The surface that this minibinder covered on SUS1, a transcription and mRNA export factor from Microbotryum, ran across several helices, with leucines, valines, methionines and aromatic rings lying among charged side chains. The 77-residue binder met it mainly through its long second helix, with a smaller patch from its first. All structures and outcomes described here were computed, and remain plausible predictions untested by experiment.

Target sequence: MSTLPTPSHPTPTEAQQLESALRDRLINSGENDRLLILLKQRLDKTGWQDQVRGIAREQARSDNVKLLSLVDQVEPTAFGLIPAEVTQEMEKLMAEFVKKNVE

Starting binder: MSAEEIKRRITREAKREARRLAREVKRETEGLPEEERRRIVREAVIELGSEALIVRRIALILEEAFKSAVRRVGGEQ

The two are predicted to dock like this:
Amino acid sequence: MSTLPTPSHPTPTEAQQLESALRDRLINSGENDRLLILLKQRLDKTGWQDQVRGIAREQARSDNVKLLSLVDQVEPTAFGLIPAEVTQEMEKLMAEFVKKNVE
Amino acid sequence: MSAEEIKRRITREAKREARRLAREVKRETEGLPEEERRRIVREAVIELGSEALIVRRIALILEEAFKSAVRRVGGEQ
Repeated sequence: MSTLPTPSHPTPTEAQQLESALRDRLINSGENDRLLILLKQRLDKTGWQDQVRGIAREQARSDNVKLLSLVDQVEPTAFGLIPAEVTQEMEKLMAEFVKKNVE
Repeated sequence: MSAEEIKRRITREAKREARRLAREVKRETEGLPEEERRRIVREAVIELGSEALIVRRIALILEEAFKSAVRRVGGEQ
């Protein structure tokens, strides 16, 4: 006797509904704002925001730099400066929230 | 919200801030020498561009963490 899977893979609608519900919970509980503040604090302790401003100043030495072009030019370098410990902490805290709010 | 949707929202906010900046700079530099006006504009672009990048990257870090967490839970048997 063979067992057929349910009709195809779980539909994108079911996965999207789970994600949407978890996102609503994240926002409505205040956890999203808390994690945003914490992430800003962690990055500030490393000096990351100041490093970003320094890189932006160097890139803006040309006369024709526009706001969005500056952001796009600076972002790859700025991303490489983010300590892995900071992103790993955010991933851990977010995983803990999601696990708690699914069960 | 997808990473692309986050980028679009931050782009809209950055455009709104750029327009506000342009209006404010025009008012504040009326009558000033062109060289001084250019200096003021450059400093404002640096400040707003840095802030937009910081906000954009921070939002993407949180979104990627959230998407990863949801995938982990959704992939459990």

Each trial made mutations in the best binder so far, called the reference, which at first was the starting design.

Trial 1 made Arg56→Asn and Ile61→Tyr in the second helix, and ranked worse. Asn56 gave up the salt bridge to target Glu75, while Tyr61 kept target Thr87 but lost Leu39 and Met90. A large ring ending in a hydroxyl may have suited that mostly nonpolar patch poorly, though the two mutations could not be judged separately.

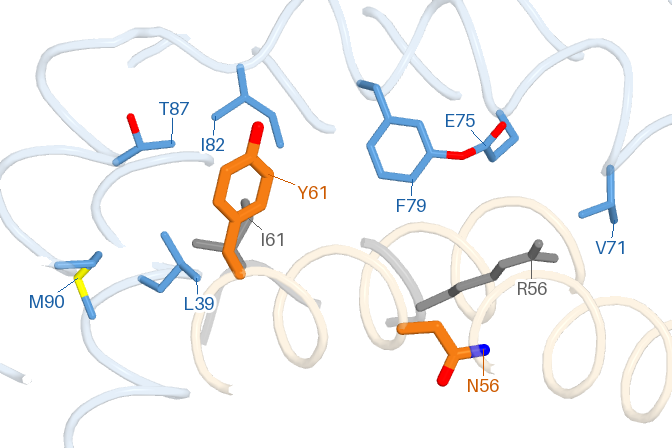
Ile61→Tyr and Arg56→Asn are shown with old side chains gray, new ones orange and target residues, including Leu39, Glu75 and Thr87, blue. Here and below, any dashes link polar atoms that lie close in one sampled model; only those that persist from model to model count as bonds in the text.

Trial 2, Arg57→His with Phe66→Met in the same helix, left the ranking about level. His57 still lay against target Trp48, Phe79 and Ile82, without arginine's salt bridge to Glu75. Met66 retained much of phenylalanine's site but lost target Arg23 and Val98. The surviving nonpolar contacts apparently sufficed, and the starting design stayed the reference.

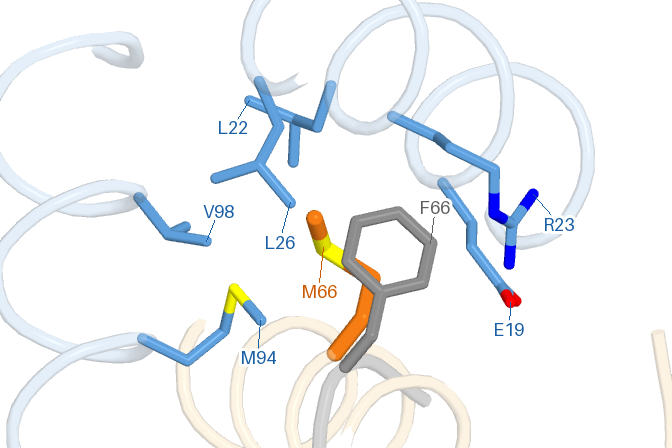
Phe66→Met is shown among target Glu19, Leu22, Arg23, Leu26, Met94 and Val98.

Trial 3 combined Ile54→His, Arg56→Glu and Leu62→Phe, with no clear predicted change. His54 traded target Val52 for Lys40 and a hydrogen bond to Asp44, and Phe62 extended leucine's reach to target Leu26, Asn32, Met90 and Met94. Glu56, however, put a negative charge beside target Glu75. Gains and repulsion may have cancelled, and nothing was kept.

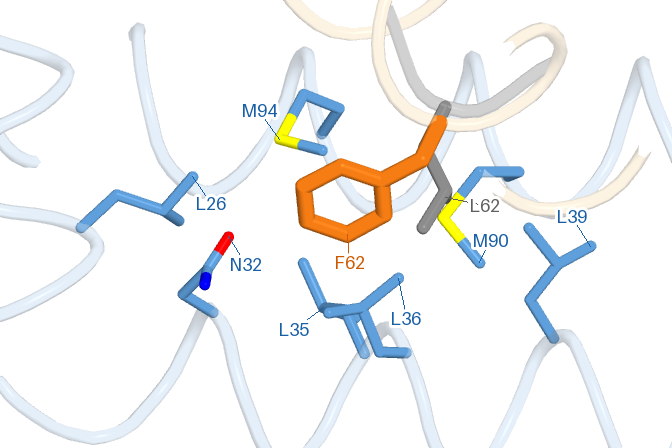
Leu62→Phe is shown with target Leu26, Leu35, Leu36, Leu39, Met90 and Met94.

Trial 4 introduced Arg56→Met and Ala65→Leu, which were predicted to stabilize the complex. Met56 replaced the salt bridge with packing against target Glu75 and Phe79. Farther along the second helix, Leu65 added target Met90 to alanine's contacts with Glu91 and Met94. Burying more nonpolar surface was a plausible cause, although neither mutation was tested alone. Both entered the reference.

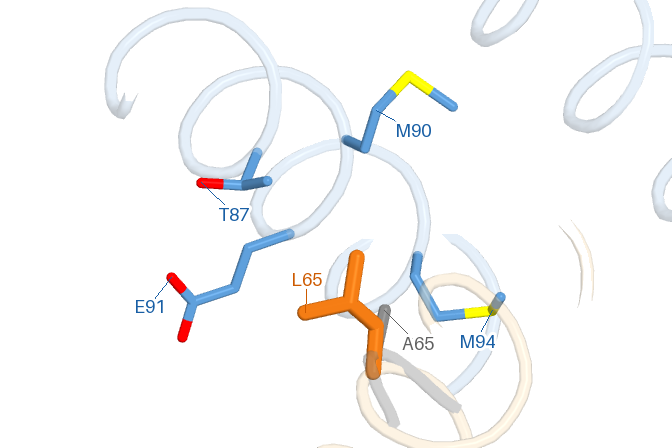
Ala65→Leu is shown beside target Thr87, Met90, Glu91 and Met94.

Trial 5, Leu65→Pro with Arg72→Glu, ranked about the same and was not adopted. Pro65 lost target Met90, and Glu72 lost arginine's salt bridge to target Glu91. Proline also usually strains a helix, because its backbone nitrogen cannot donate a hydrogen bond. The contacts did not explain why these changes were tolerated.

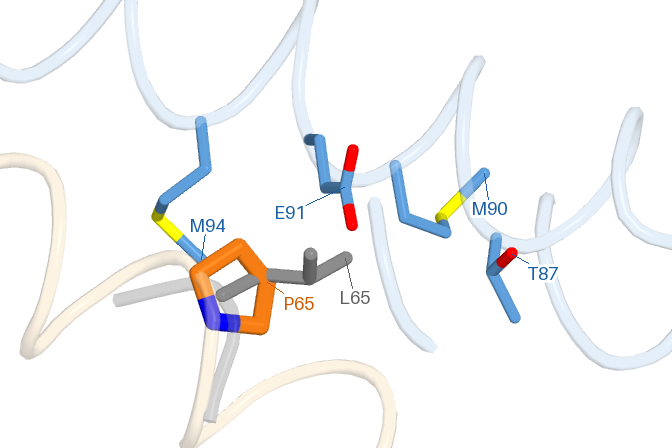
Leu65→Pro is shown facing target Thr87, Met90, Glu91 and Met94.

Trial 6 joined Ala14→Thr in the first helix to Glu47→Leu and Arg57→Tyr in the second, for a predicted loss. Thr14 made firmer contact with target Leu67, and position 47 remained without a steady partner. Tyr57 lost target Ile82 but reached Val52, Val74 and Ala78, and hydrogen-bonded to the backbone of Val71 and Glu75. Meanwhile binder Val45 lost target Val65 and Leu67, so local gains may have come at the expense of the fit elsewhere.

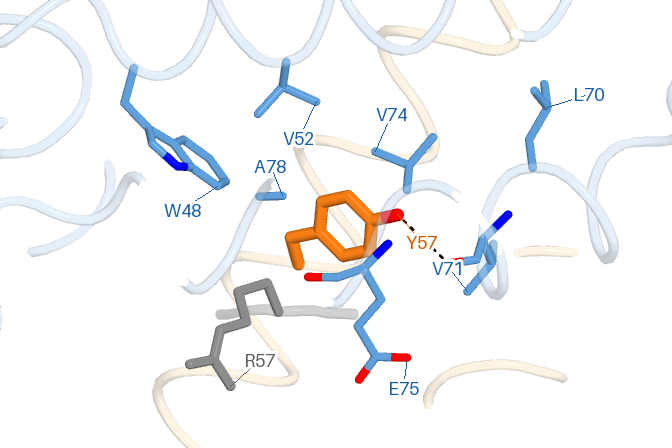
Arg57→Tyr is shown among target Trp48, Val52, Val71, Val74, Glu75 and Ala78.

In trial 7, Arg42→Leu and Met56→Tyr were predicted to destabilize the complex. Arg42, early in the second helix, had hydrogen-bonded to the backbone of target Ala60 despite sitting near target Arg57. Leucine's side chain could not make that bond and touched target Val65 instead. Tyr56 gained a hydrogen bond to target Glu75 but lost Phe79. Either loss could have mattered.

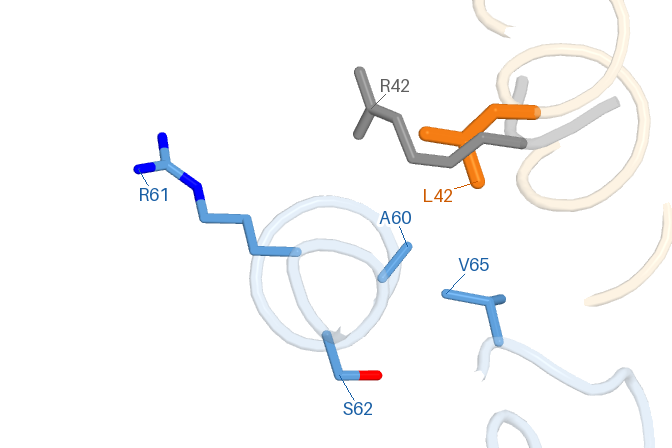
Arg42→Leu is shown near target Ala60, Arg61, Ser62 and Val65.

Trial 8 made Ile46→Tyr, Gly49→Met and Arg57→Gly, and ranked worse. Tyr46 exchanged target Ala56 and Ala60 for a hydrogen bond to the backbone of Arg53, while Met49, like the glycine before it, only grazed the target. Gly57 surrendered nearly all contact with target Trp48, Phe79 and Ile82. Uncovering that hydrophobic patch with a residue that also loosens helices probably contributed.

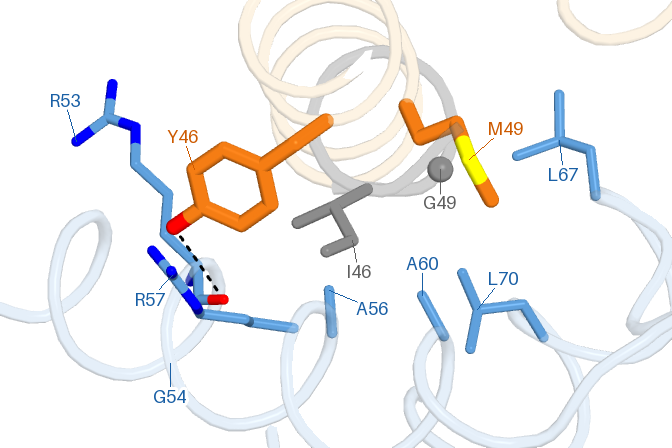
Ile46→Tyr and Gly49→Met are shown with target Arg53, Ala56, Arg57, Ala60, Leu67 and Leu70.

Trial 9, comprising Arg57→Glu, Leu65→Phe and Phe66→Leu, gave a predicted loss. Glu57 stayed against target Trp48 and Phe79 but brought its charge close to Glu75. Phe65 added target Thr87, and Leu66 lost target Leu26 and Val98. Repulsion at position 57 was a reasonable suspect, but it was not isolated. The trial 4 design remained the reference.

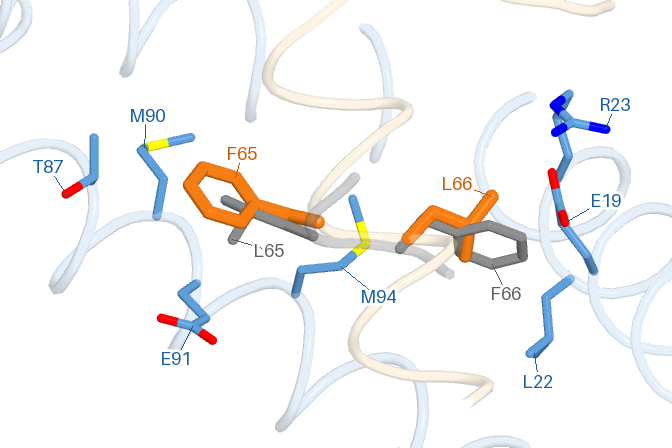
Phe66→Leu and Leu65→Phe are shown with target Glu19, Leu22, Arg23, Met90, Glu91 and Met94.

Trial 10 paired Ile6→Thr in the first helix with Ile58→Glu in the second, and ranked better. Thr6 only brushed target Arg23, where isoleucine had made no steady contact. Glu58 preserved isoleucine's contacts with target Leu39, Lys40 and Leu43, and added Trp48, a salt bridge to Lys40 and a hydrogen bond to Gln49. Glutamate seemed to suit this mixed site, offering a nonpolar stem to the leucines and a charged tip to their polar neighbours. Both mutations were carried forward.

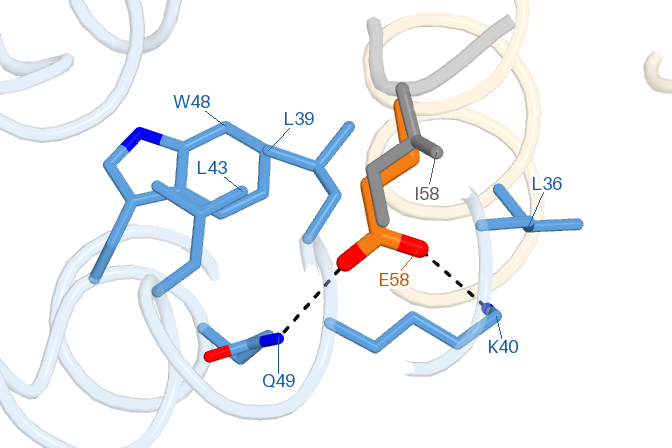
Ile58→Glu is shown among target Leu39, Lys40, Leu43, Trp48 and Gln49.

Trial 11 brought Ile61→His, Phe66→Leu and Gly74→Leu, for a predicted gain. His61 kept target Leu39 and Ile82 and added a hydrogen bond to Thr87. Leu74, near the end of the second helix, reached target Pro10, Ala15 and Leu18, which glycine had left unused. Leu66 held only target Arg23 and Met94; since it had also appeared in trial 9, its companions were the likelier sources of the gain. All three joined the reference.

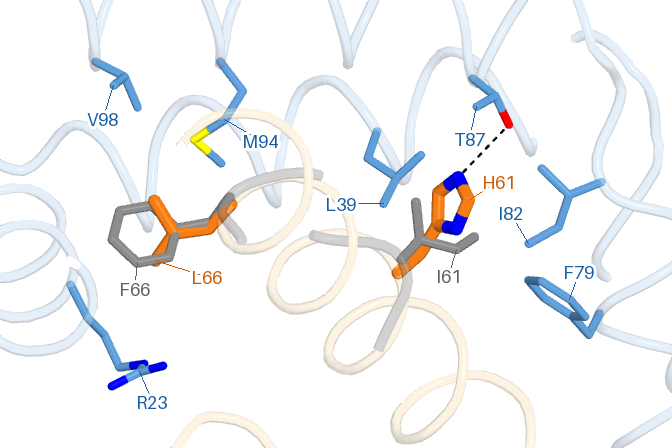
Phe66→Leu and Ile61→His are shown with target Arg23, Leu39, Ile82, Thr87 and Met94.

Trial 12, Lys15→Leu in the first helix and Val45→Ile in the second, was predicted to be roughly neutral. Leu15 stayed on target Leu68 and swapped a salt bridge with Asp72 for contact with Val71. Ile45 met target Val65 and Leu67 just as valine had. The exchange looked even, and the reference stood.

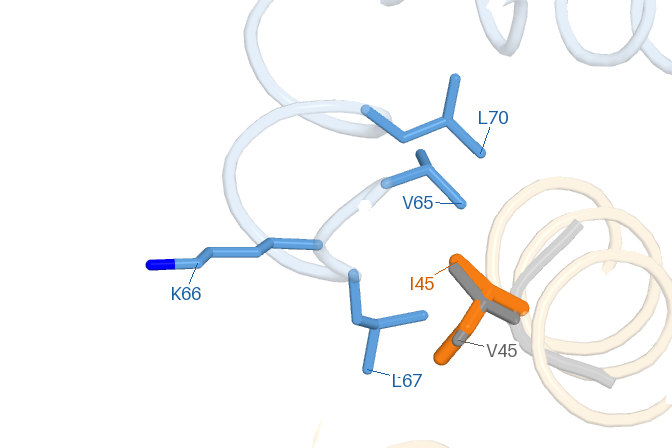
Val45→Ile is shown beside target Val65, Lys66, Leu67 and Leu70.

Trial 13 made Thr11→Arg, Gly49→Ala and Ala59→Glu, and ranked far worse. In the first helix, Arg11 formed salt bridges to target Asp72 and Glu75 where threonine had no steady partner. In the second, two positions that had only skimmed the surface now met it, Ala49 at target Leu70 and Glu59 at target Leu36. These added contacts did not explain so large a drop, although crowding or the cost of placing a charge against leucine might have contributed.

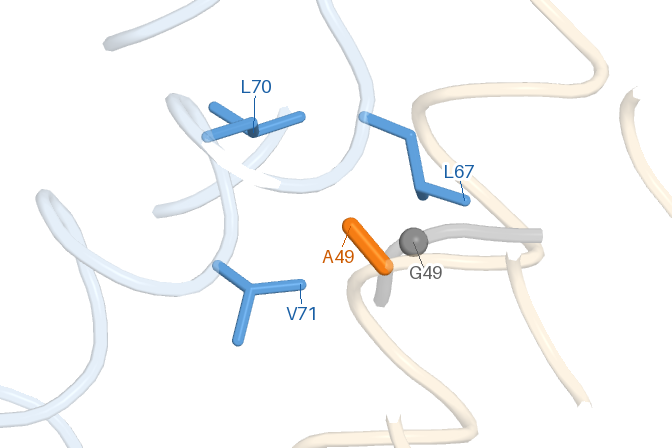
Gly49→Ala is shown near target Leu67, Leu70 and Val71.

In trial 14, Met56→Gln and Leu62→Lys were predicted to destabilize the complex greatly. Gln56 retained little of methionine's contact with target Val71 and Glu75. Lys62 lost target Leu35 and hydrogen-bonded to Asn32, while remaining against Leu36 and Met94. That bond probably could not repay the cost of drawing a charge out of water into a greasy site that had accepted both leucine and phenylalanine.

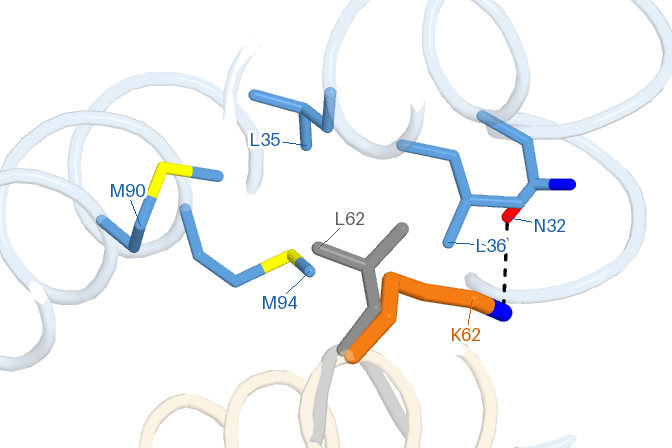
Leu62→Lys is shown among target Asn32, Leu35, Leu36, Met90 and Met94.

Trial 15 combined Arg42→His, His61→Phe and Lys67→Asn, and ranked about level with the reference, which was retained. His42 preserved the hydrogen bond to the backbone of target Ala60 and added one to that of Ser62. Phe61 traded the hydrogen bond with target Thr87 for contact with Met90, and Asn67 hydrogen-bonded to target Glu19, which lysine had rested against. Each replacement seemed to offer a comparable interaction.

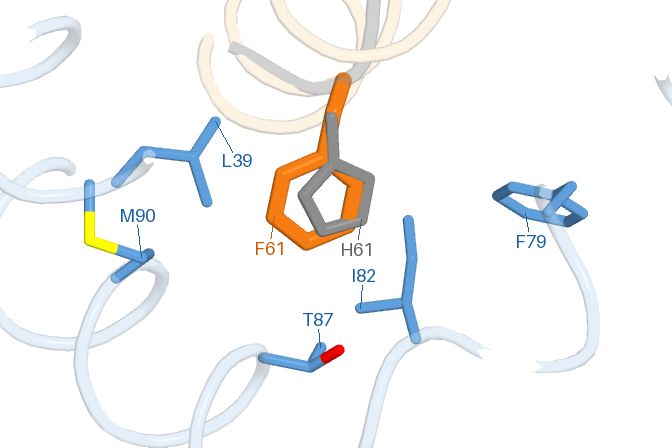
His61→Phe is shown with target Leu39, Phe79, Ile82, Thr87 and Met90.

Trial 16, Ile54→Gly with Glu63→Ala, produced a large predicted loss. Ile54 had nestled among target Trp48, Gln49, Val52 and Arg53, a site that glycine hardly reached. Ala63 gave up the salt bridge to target Arg23. A gap in the interface, a more flexible helix and the missing charge pair could each have played a part.

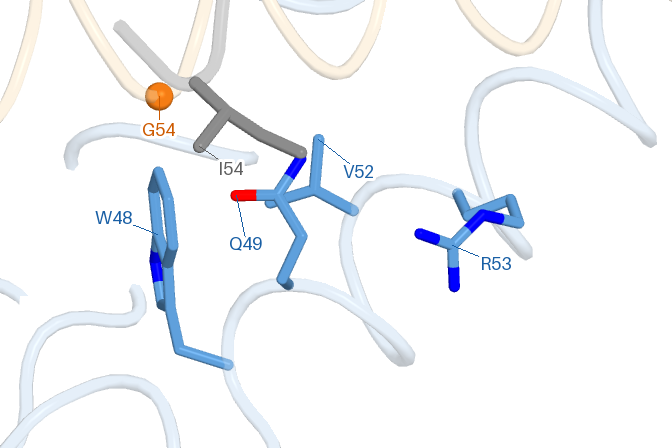
Ile54→Gly is shown beside target Trp48, Gln49, Val52 and Arg53.

The best design overall came from trial 11. It carried Ile6→Thr, Arg56→Met, Ile58→Glu, Ile61→His, Ala65→Leu, Phe66→Leu and Gly74→Leu, ranked far better than the start, and had a confidently predicted interface.

Final binder: MSAEETKRRITREAKREARRLAREVKRETEGLPEEERRRIVREAVIELGSEALIVMREALHLEELLKSAVRRVLGEQ

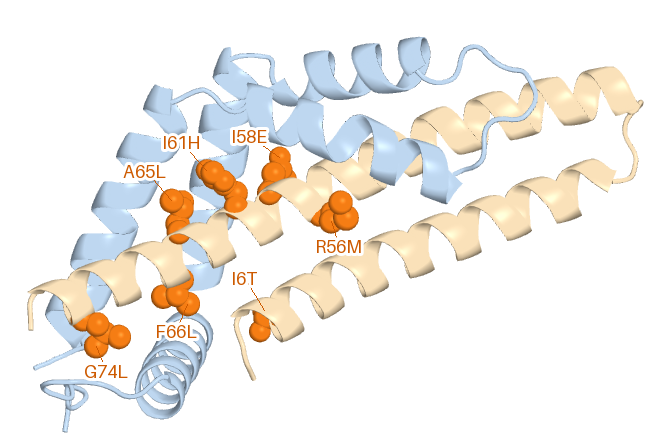
The final complex is shown with the target pale blue, the binder pale orange and the side chains that differ from the start as orange spheres.

Because mutations always came in groups, preferences at single positions remained inferences. The predictions favored a second helix with a largely nonpolar face: binder Leu53 and Ile54 around target Val52, Met56 against target Val71 and Glu75, a hydrophobic residue at 62 beside target Leu35 and Leu36, and Leu74 extending to target Ala15 and Leu18. Histidine or phenylalanine served at binder position 61, while leucine worked at 65 and 66 without appearing essential.

Polar groups were favored where the target offered a partner: a hydrogen-bond donor at binder position 42 for the backbone of target Ala60, Arg57 across target Trp48 and Phe79 toward Glu75, Glu58 for target Lys40 and Gln49, and Glu63 for target Arg23. The predictions disfavored designs with glycine at binder position 54 or 57, tyrosine or glutamate at 57, or a charge at 59 or 62 against the target's leucines. Added contacts alone were an unreliable guide to predicted stability.